The target is a 4-vinyl reductase 4VR domain-containing protein from Candidatus Lokiarchaeota archaeon, and the sequence shown may be only one domain of it.

Target: MVDIGGPNLPKSVSSKLGTKLGKIYKKRKIKKIEPAIKKSLNALGELVNLIEENENKFEIQVKHKNKFCPIGGKYNPTKAEFFQESICIPFYIAFLNRLDPRSYYNIRVKSCVVSSNTNYCIFELFRKKREK

Starting antibody Fv, heavy chain variable domain (HC) then light chain variable domain (LC): VH: QVQLQESGPGLVKPSETLSLTCSISGVRIRLLYNSWIRQSPGKGLEWIGYIFGRENPSYNPSLKSRLTISVDTSKNQFSLKITSVTAADTAVYYCASLLITPNGLKEYWGQGTPVTVSS VL: EIVLTQSPATLSVSPGGRASLSCRASQSTDSQRSWYQQKPGQAPRLVIYGESTLATDISPRFSGSRSGTDFNLTISRMQSGDFAVYFCQQEDDFLYTFGQGTKLEIK

Everything said here about structure or binding comes from computation, not from experiment. Residues are numbered sequentially along each chain as shown, not by an antibody numbering scheme.

The first variant pairs two substitutions on the starting design: I to L at position 100 of HC, in CDR-H3, and G to N at position 50 of LC, in CDR-L2. Of the two, the starting design and the I100L/G50N variant, neither is predicted to be the better binder, so the starting design stays. HC I100 packs on target Q61, Y120 and I122, and its backbone hydrogen-bonds to Q61; L100 keeps only the packing on Y120. LC G50 has little contact with target N117, whereas N50 hydrogen-bonds to target K67 and to the backbone of N117. The new polar contacts may offset the lost packing, but the pair is not separated here.

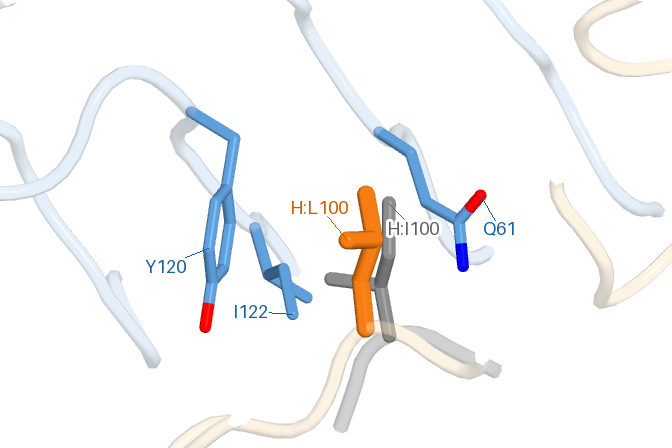
HC I100L, with the old side chain in gray, the new one in orange and target residues Q61, Y120 and I122 in blue. Dashes in these pictures mark polar contacts in a single prediction; the text follows the consensus of the predictions, so the two can differ.

Next comes D to Y at position 92 of LC, in CDR-L3. Scoring D92Y suggests unchanged binding to the target, and the starting design is kept. D92 makes only slight contact with target K65 and N66; Y92 packs on N66. The larger aromatic ring finds a surface, but probably a polar one that repays it little.

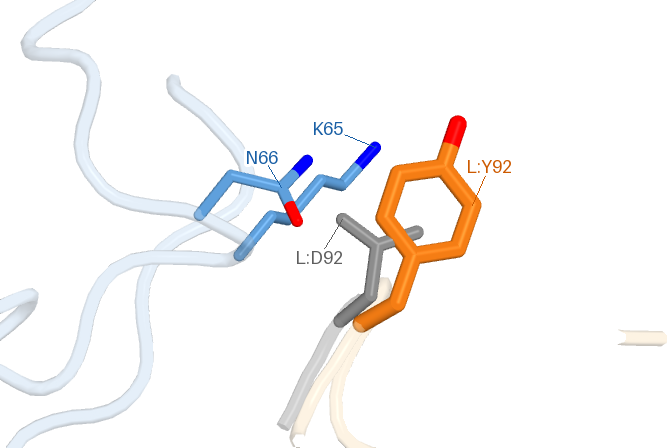
LC D92Y, with target residues K65 and N66.

The third variant changes L to T at position 98 of HC, in CDR-H3. With L98T, the predicted association with the target seems to improve, and this variant becomes the best design so far. L98 packs on target Y120, while T98 has no lasting contact with the target. Elsewhere, HC F52 gains packing on target V62, but HC Y33 loses its packing on K63 and LC Y49 loses its packing on T118. On balance contacts are lost, so they do not explain the gain.

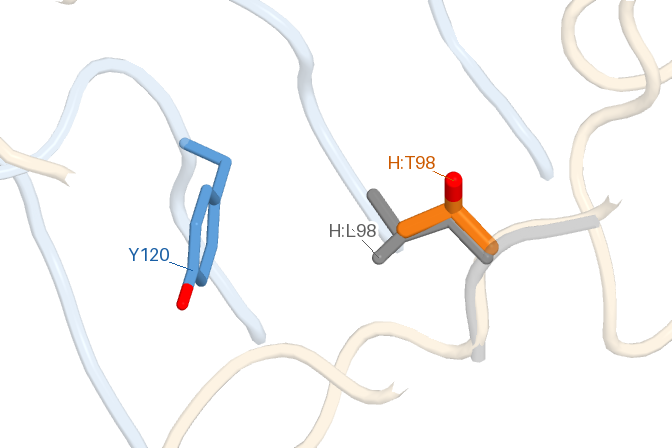
HC L98T, with target residue Y120.

With T98 in place, LC position 50 is revisited, this time as G to E. G50E, compared with the best design so far, is predicted to preserve affinity for the target, and it is not carried forward. G50 sits beside target N117 with little contact; E50 reaches target Y120 with a hydrogen bond, and the backbone of LC S31 gains one to K67. Across the interface, HC E55 gives up its contacts with target N42, L47 and V48, while HC N56 takes over at L47 and the V48 backbone. The likeliest reading is an even trade.

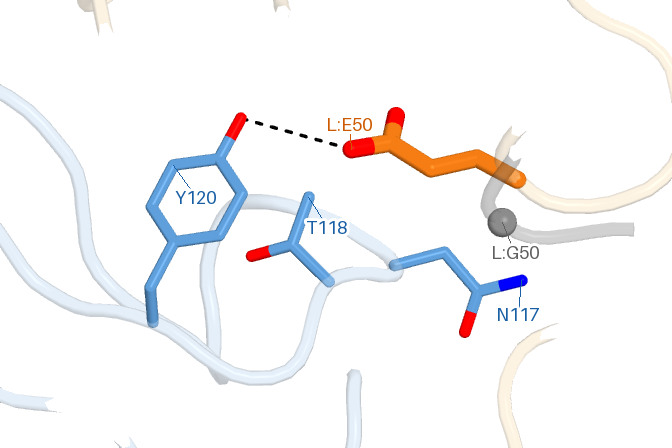
LC G50E, with target residues N117, T118 and Y120.

D to Y at position 92 of LC is then repeated, now alongside HC T98. Of the two, the best design so far and the D92Y variant, neither is predicted to bind better, and the best design so far stands. Y92 again packs on target N66 where D92 has only slight contact with K65 and N66, and the backbone hydrogen bond from HC I100 to Q61 disappears. The same result in two backgrounds suggests that this position is tolerant.

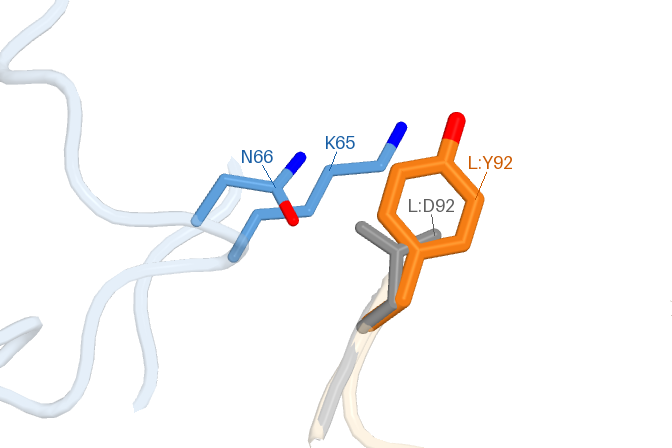
LC D92Y, with target residues K65 and N66.

Also in CDR-L3, the next variant takes E to P at position 91 of LC. Scoring E91P suggests much poorer binding to the target, and the substitution is dropped. E91 forms a salt bridge with target K63 and a hydrogen bond to target N119. The model does not place the P91 variant reliably, so its contacts cannot be read. Proline's side chain has neither charge nor hydrogen-bonding groups, which probably leaves K63 without its acidic partner.

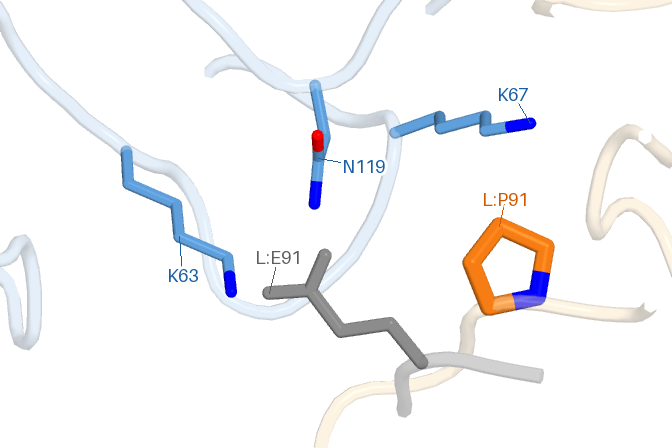
LC E91P, with target residues K63, K67 and N119.

The same E to P at position 91 of LC returns with a second substitution, Q to Y at position 32 of LC, in CDR-L1. With Q32Y/E91P, the predicted association again seems to deteriorate badly, and the best design so far is unchanged. Q32 lies close to target K67, N117, T118 and N119 without firm contact, and once more the model gives no dependable placement for the variant. Since E91P alone brings a similarly large drop, it may account for this one too. Y32 does not visibly rescue it, and its own effect stays unknown.

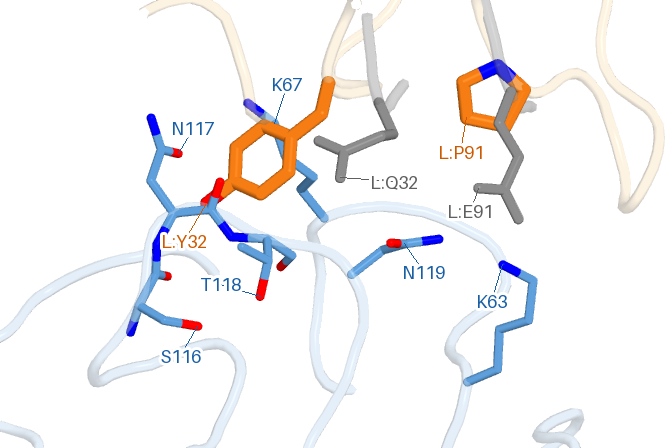
LC Q32Y and E91P, with the variant laid onto the earlier design's pose and target residues K63, K67, S116, N117, T118 and N119.

The next variant combines Y to F at position 33 of HC, in CDR-H1, with F to I at position 94 of LC, in CDR-L3. Y33F/F94I, compared with the best design so far, is predicted to reduce affinity for the target by a large margin, and neither substitution is kept. F33 actually packs on target K63, which Y33 hardly contacts. LC F94 packs on target L47, K63, H64 and K65, and I94 holds none of these steadily. HC E55 also loses its contacts with N42, L47 and V48. The loss of a broad aromatic face at LC 94 is a plausible cause, though the pair leaves this unproven.

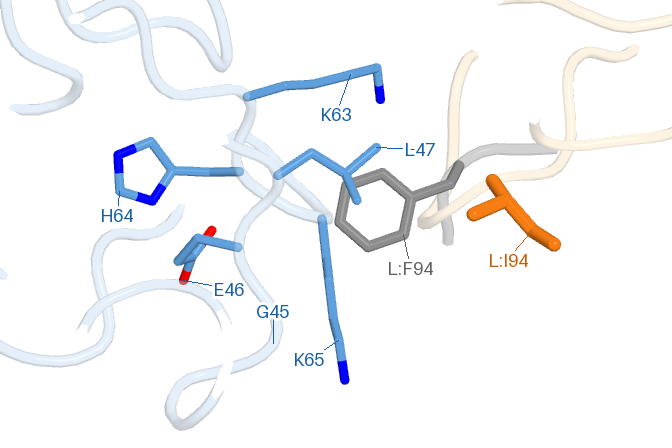
LC F94I, with target residues G45, E46, L47, K63, H64 and K65.

Two heavy chain substitutions follow: R to K at position 54, in CDR-H2, and I to P at position 100, in CDR-H3. Of the two, the best design so far and the R54K/I100P variant, neither is the better predicted binder, and the design stays as it is. R54 has a salt bridge with target E34 that K54 does not hold. P100 keeps the packing on target Y120 but loses that on I122 and the backbone hydrogen bond to Q61. In partial exchange, HC R28 forms a salt bridge with target E53, and the backbone of HC L31 hydrogen-bonds to Q61. These gains may balance the losses.

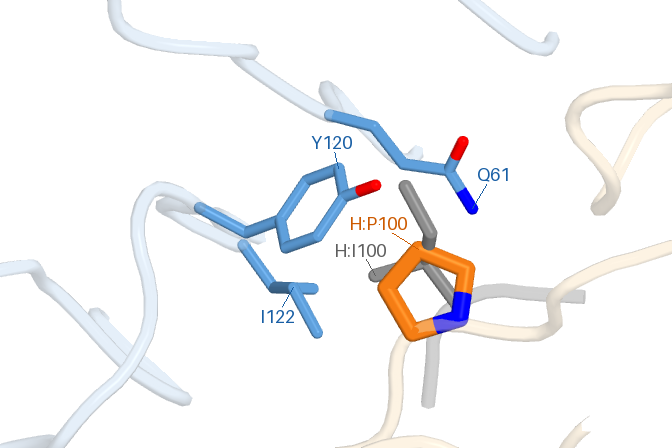
HC I100P, with target residues Q61, Y120 and I122.

G to L at position 104 of HC, in CDR-H3, comes next. Scoring G104L suggests unchanged binding to the target, so G104 remains. Neither G104 nor L104 has a lasting contact with the target. Two hydrogen bonds to target N117 appear on the light chain, from the G50 backbone and from E51, without a predicted benefit. The added greasy side chain probably finds nothing to cover.

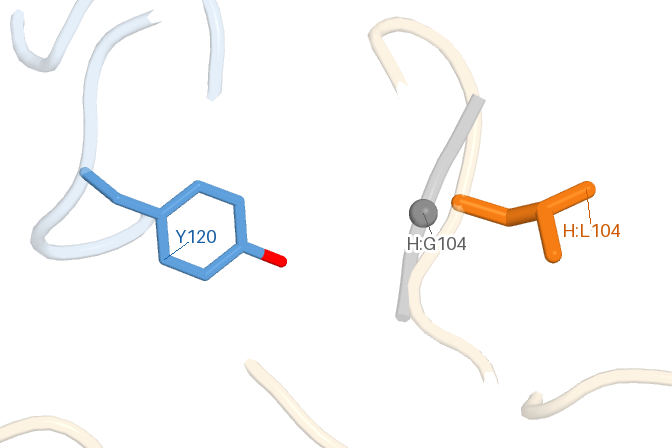
HC G104L, with target residue Y120.

In CDR-H2, the next variant replaces F with S at position 52 of HC. With F52S, the predicted association with the target seems to deteriorate sharply, and F52 is retained. F52 packs on target L47, V48, N49, Q61, V62 and K63; S52 has only a faint contact with N49. HC Y33 and Y50 pick up some packing on K63 and L47, evidently not enough to compensate. A small polar side chain cannot cover the surface that the phenyl ring covers, which likely explains the drop.

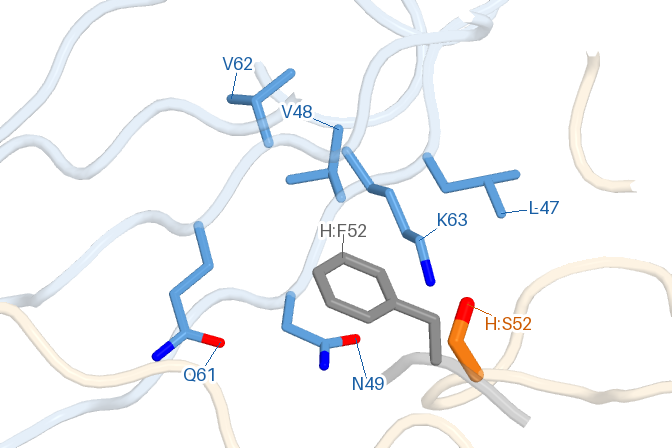
HC F52S, with target residues L47, V48, N49, Q61, V62 and K63.

R to Q at position 30 of HC, in CDR-H1, is the next substitution. R30Q, compared with the best design so far, is predicted to preserve affinity for the target, and R30 stays. The backbone hydrogen bond to target N49 survives, as it does not depend on the side chain. What goes is the R30 side chain's hydrogen bond to the backbone of target L50, along with HC F52's packing on V62. The arginine side chain seems to contribute little here.

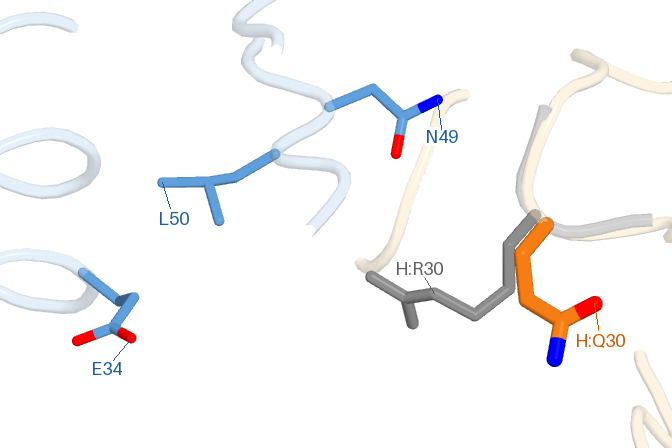
HC R30Q, with target residues E34, N49 and L50.

I to P at position 100 of HC now returns, paired with Y to E at position 33 of HC. Of the two, the best design so far and the Y33E/I100P variant, the better predicted binder is the variant, and both substitutions are carried forward. Y33 hardly contacts target K63; E33 packs on it, forms a salt bridge with it and hydrogen-bonds to target Y120. P100 packs on Q61, Y120 and I122, though its backbone hydrogen bond to Q61 is gone. Placing an acid against a lysine is a reasonable explanation, and I100P brought no gain alongside R54K, but Y33E is never tested alone.

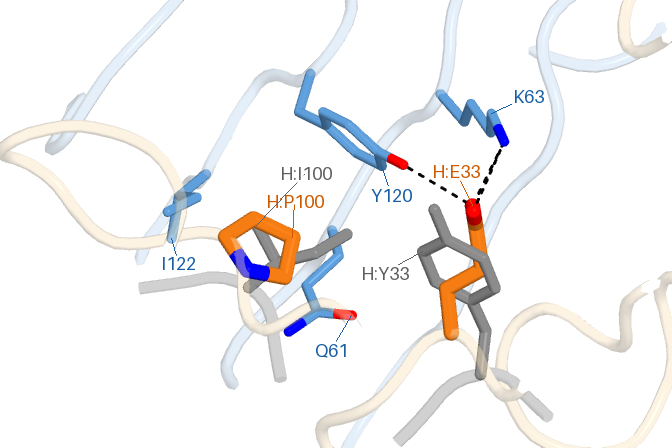
HC Y33E and I100P, with target residues Q61, K63, Y120 and I122.

From this new best design, one variant shortens the acid, E to D at position 33 of HC, and reverses a charge, D to K at position 93 of LC, in CDR-L3. Scoring E33D/D93K suggests unchanged binding to the target, and E33 and D93 remain. D33 keeps the salt bridge with target K63 and the hydrogen bond to Y120. At LC 93, the contact is a backbone-to-backbone hydrogen bond with target K65, and it persists with lysine. The conserved contacts fit the flat result.

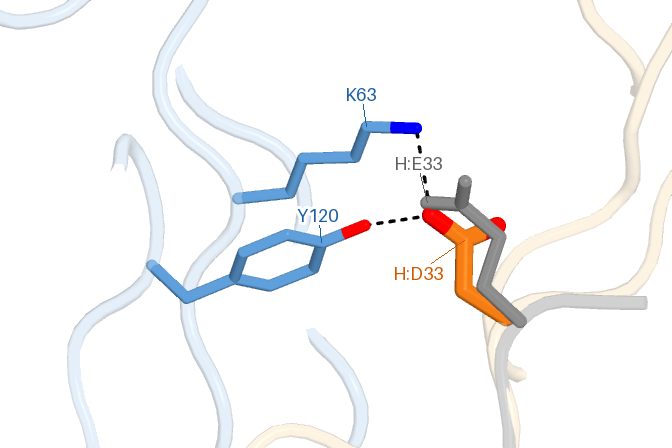
HC E33D, with target residues K63 and Y120.

The last variant puts V in place of D at position 92 of LC. With D92V, the predicted association with the target seems to hold, and D92 stays. In this background D92 hydrogen-bonds to target N66, V92 has no lasting contact, and HC P100 loses its packing on Q61. The hydrogen bond at LC 92 therefore appears to be worth little.

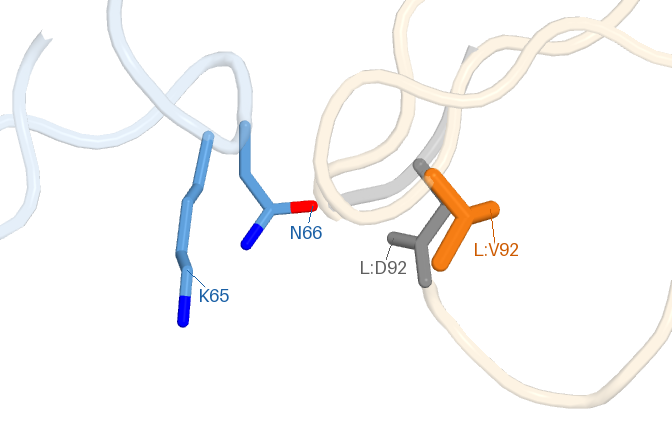
LC D92V, with target residues K65 and N66.

The overall best is the starting design with three heavy chain substitutions, Y33E, L98T and I100P, and its predicted binding is far better than that of the start.

Final design, HC then LC: VH: QVQLQESGPGLVKPSETLSLTCSISGVRIRLLENSWIRQSPGKGLEWIGYIFGRENPSYNPSLKSRLTISVDTSKNQFSLKITSVTAADTAVYYCASTLPTPNGLKEYWGQGTPVTVSS VL: EIVLTQSPATLSVSPGGRASLSCRASQSTDSQRSWYQQKPGQAPRLVIYGESTLATDISPRFSGSRSGTDFNLTISRMQSGDFAVYFCQQEDDFLYTFGQGTKLEIK

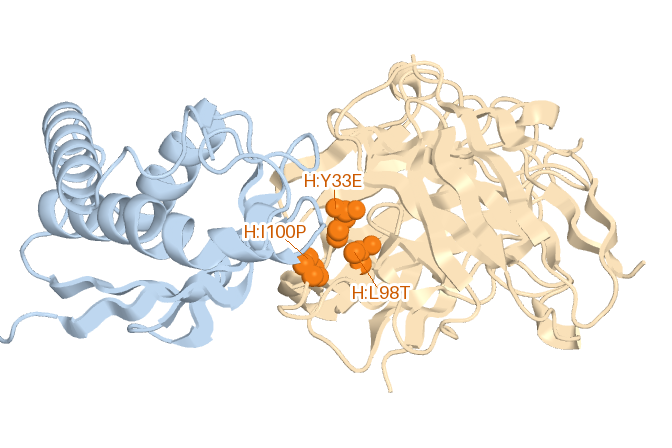
The whole final complex, with the target in pale blue, the binder in pale orange and the side chains that differ from the start as orange spheres.

For this target, the predictions favor a binder that combines broad aromatic packing with acids facing lysine. HC 52 is the clearest packing position: it wants a large aromatic side chain such as F over target L47 to N49 and Q61 to K63, and a small polar one is best avoided. LC 94 probably wants an aromatic as well, although F94I was only tried together with Y33F. LC 91 favors an acid that can engage K63 and N119, and proline there is the substitution to avoid most firmly. HC 33 also seems to suit an acid, with E and D looking interchangeable, subject to the doubt left by paired substitutions. At HC 98, threonine is favored over leucine for reasons the contacts do not show, and at HC 100 proline is acceptable, with no benefit of its own established. LC 50, LC 92, HC 30 and HC 104 tolerate the changes tried, so they offer freedom more than affinity. Extra contacts at these edges, including new hydrogen bonds to N117, are not predicted to help by themselves.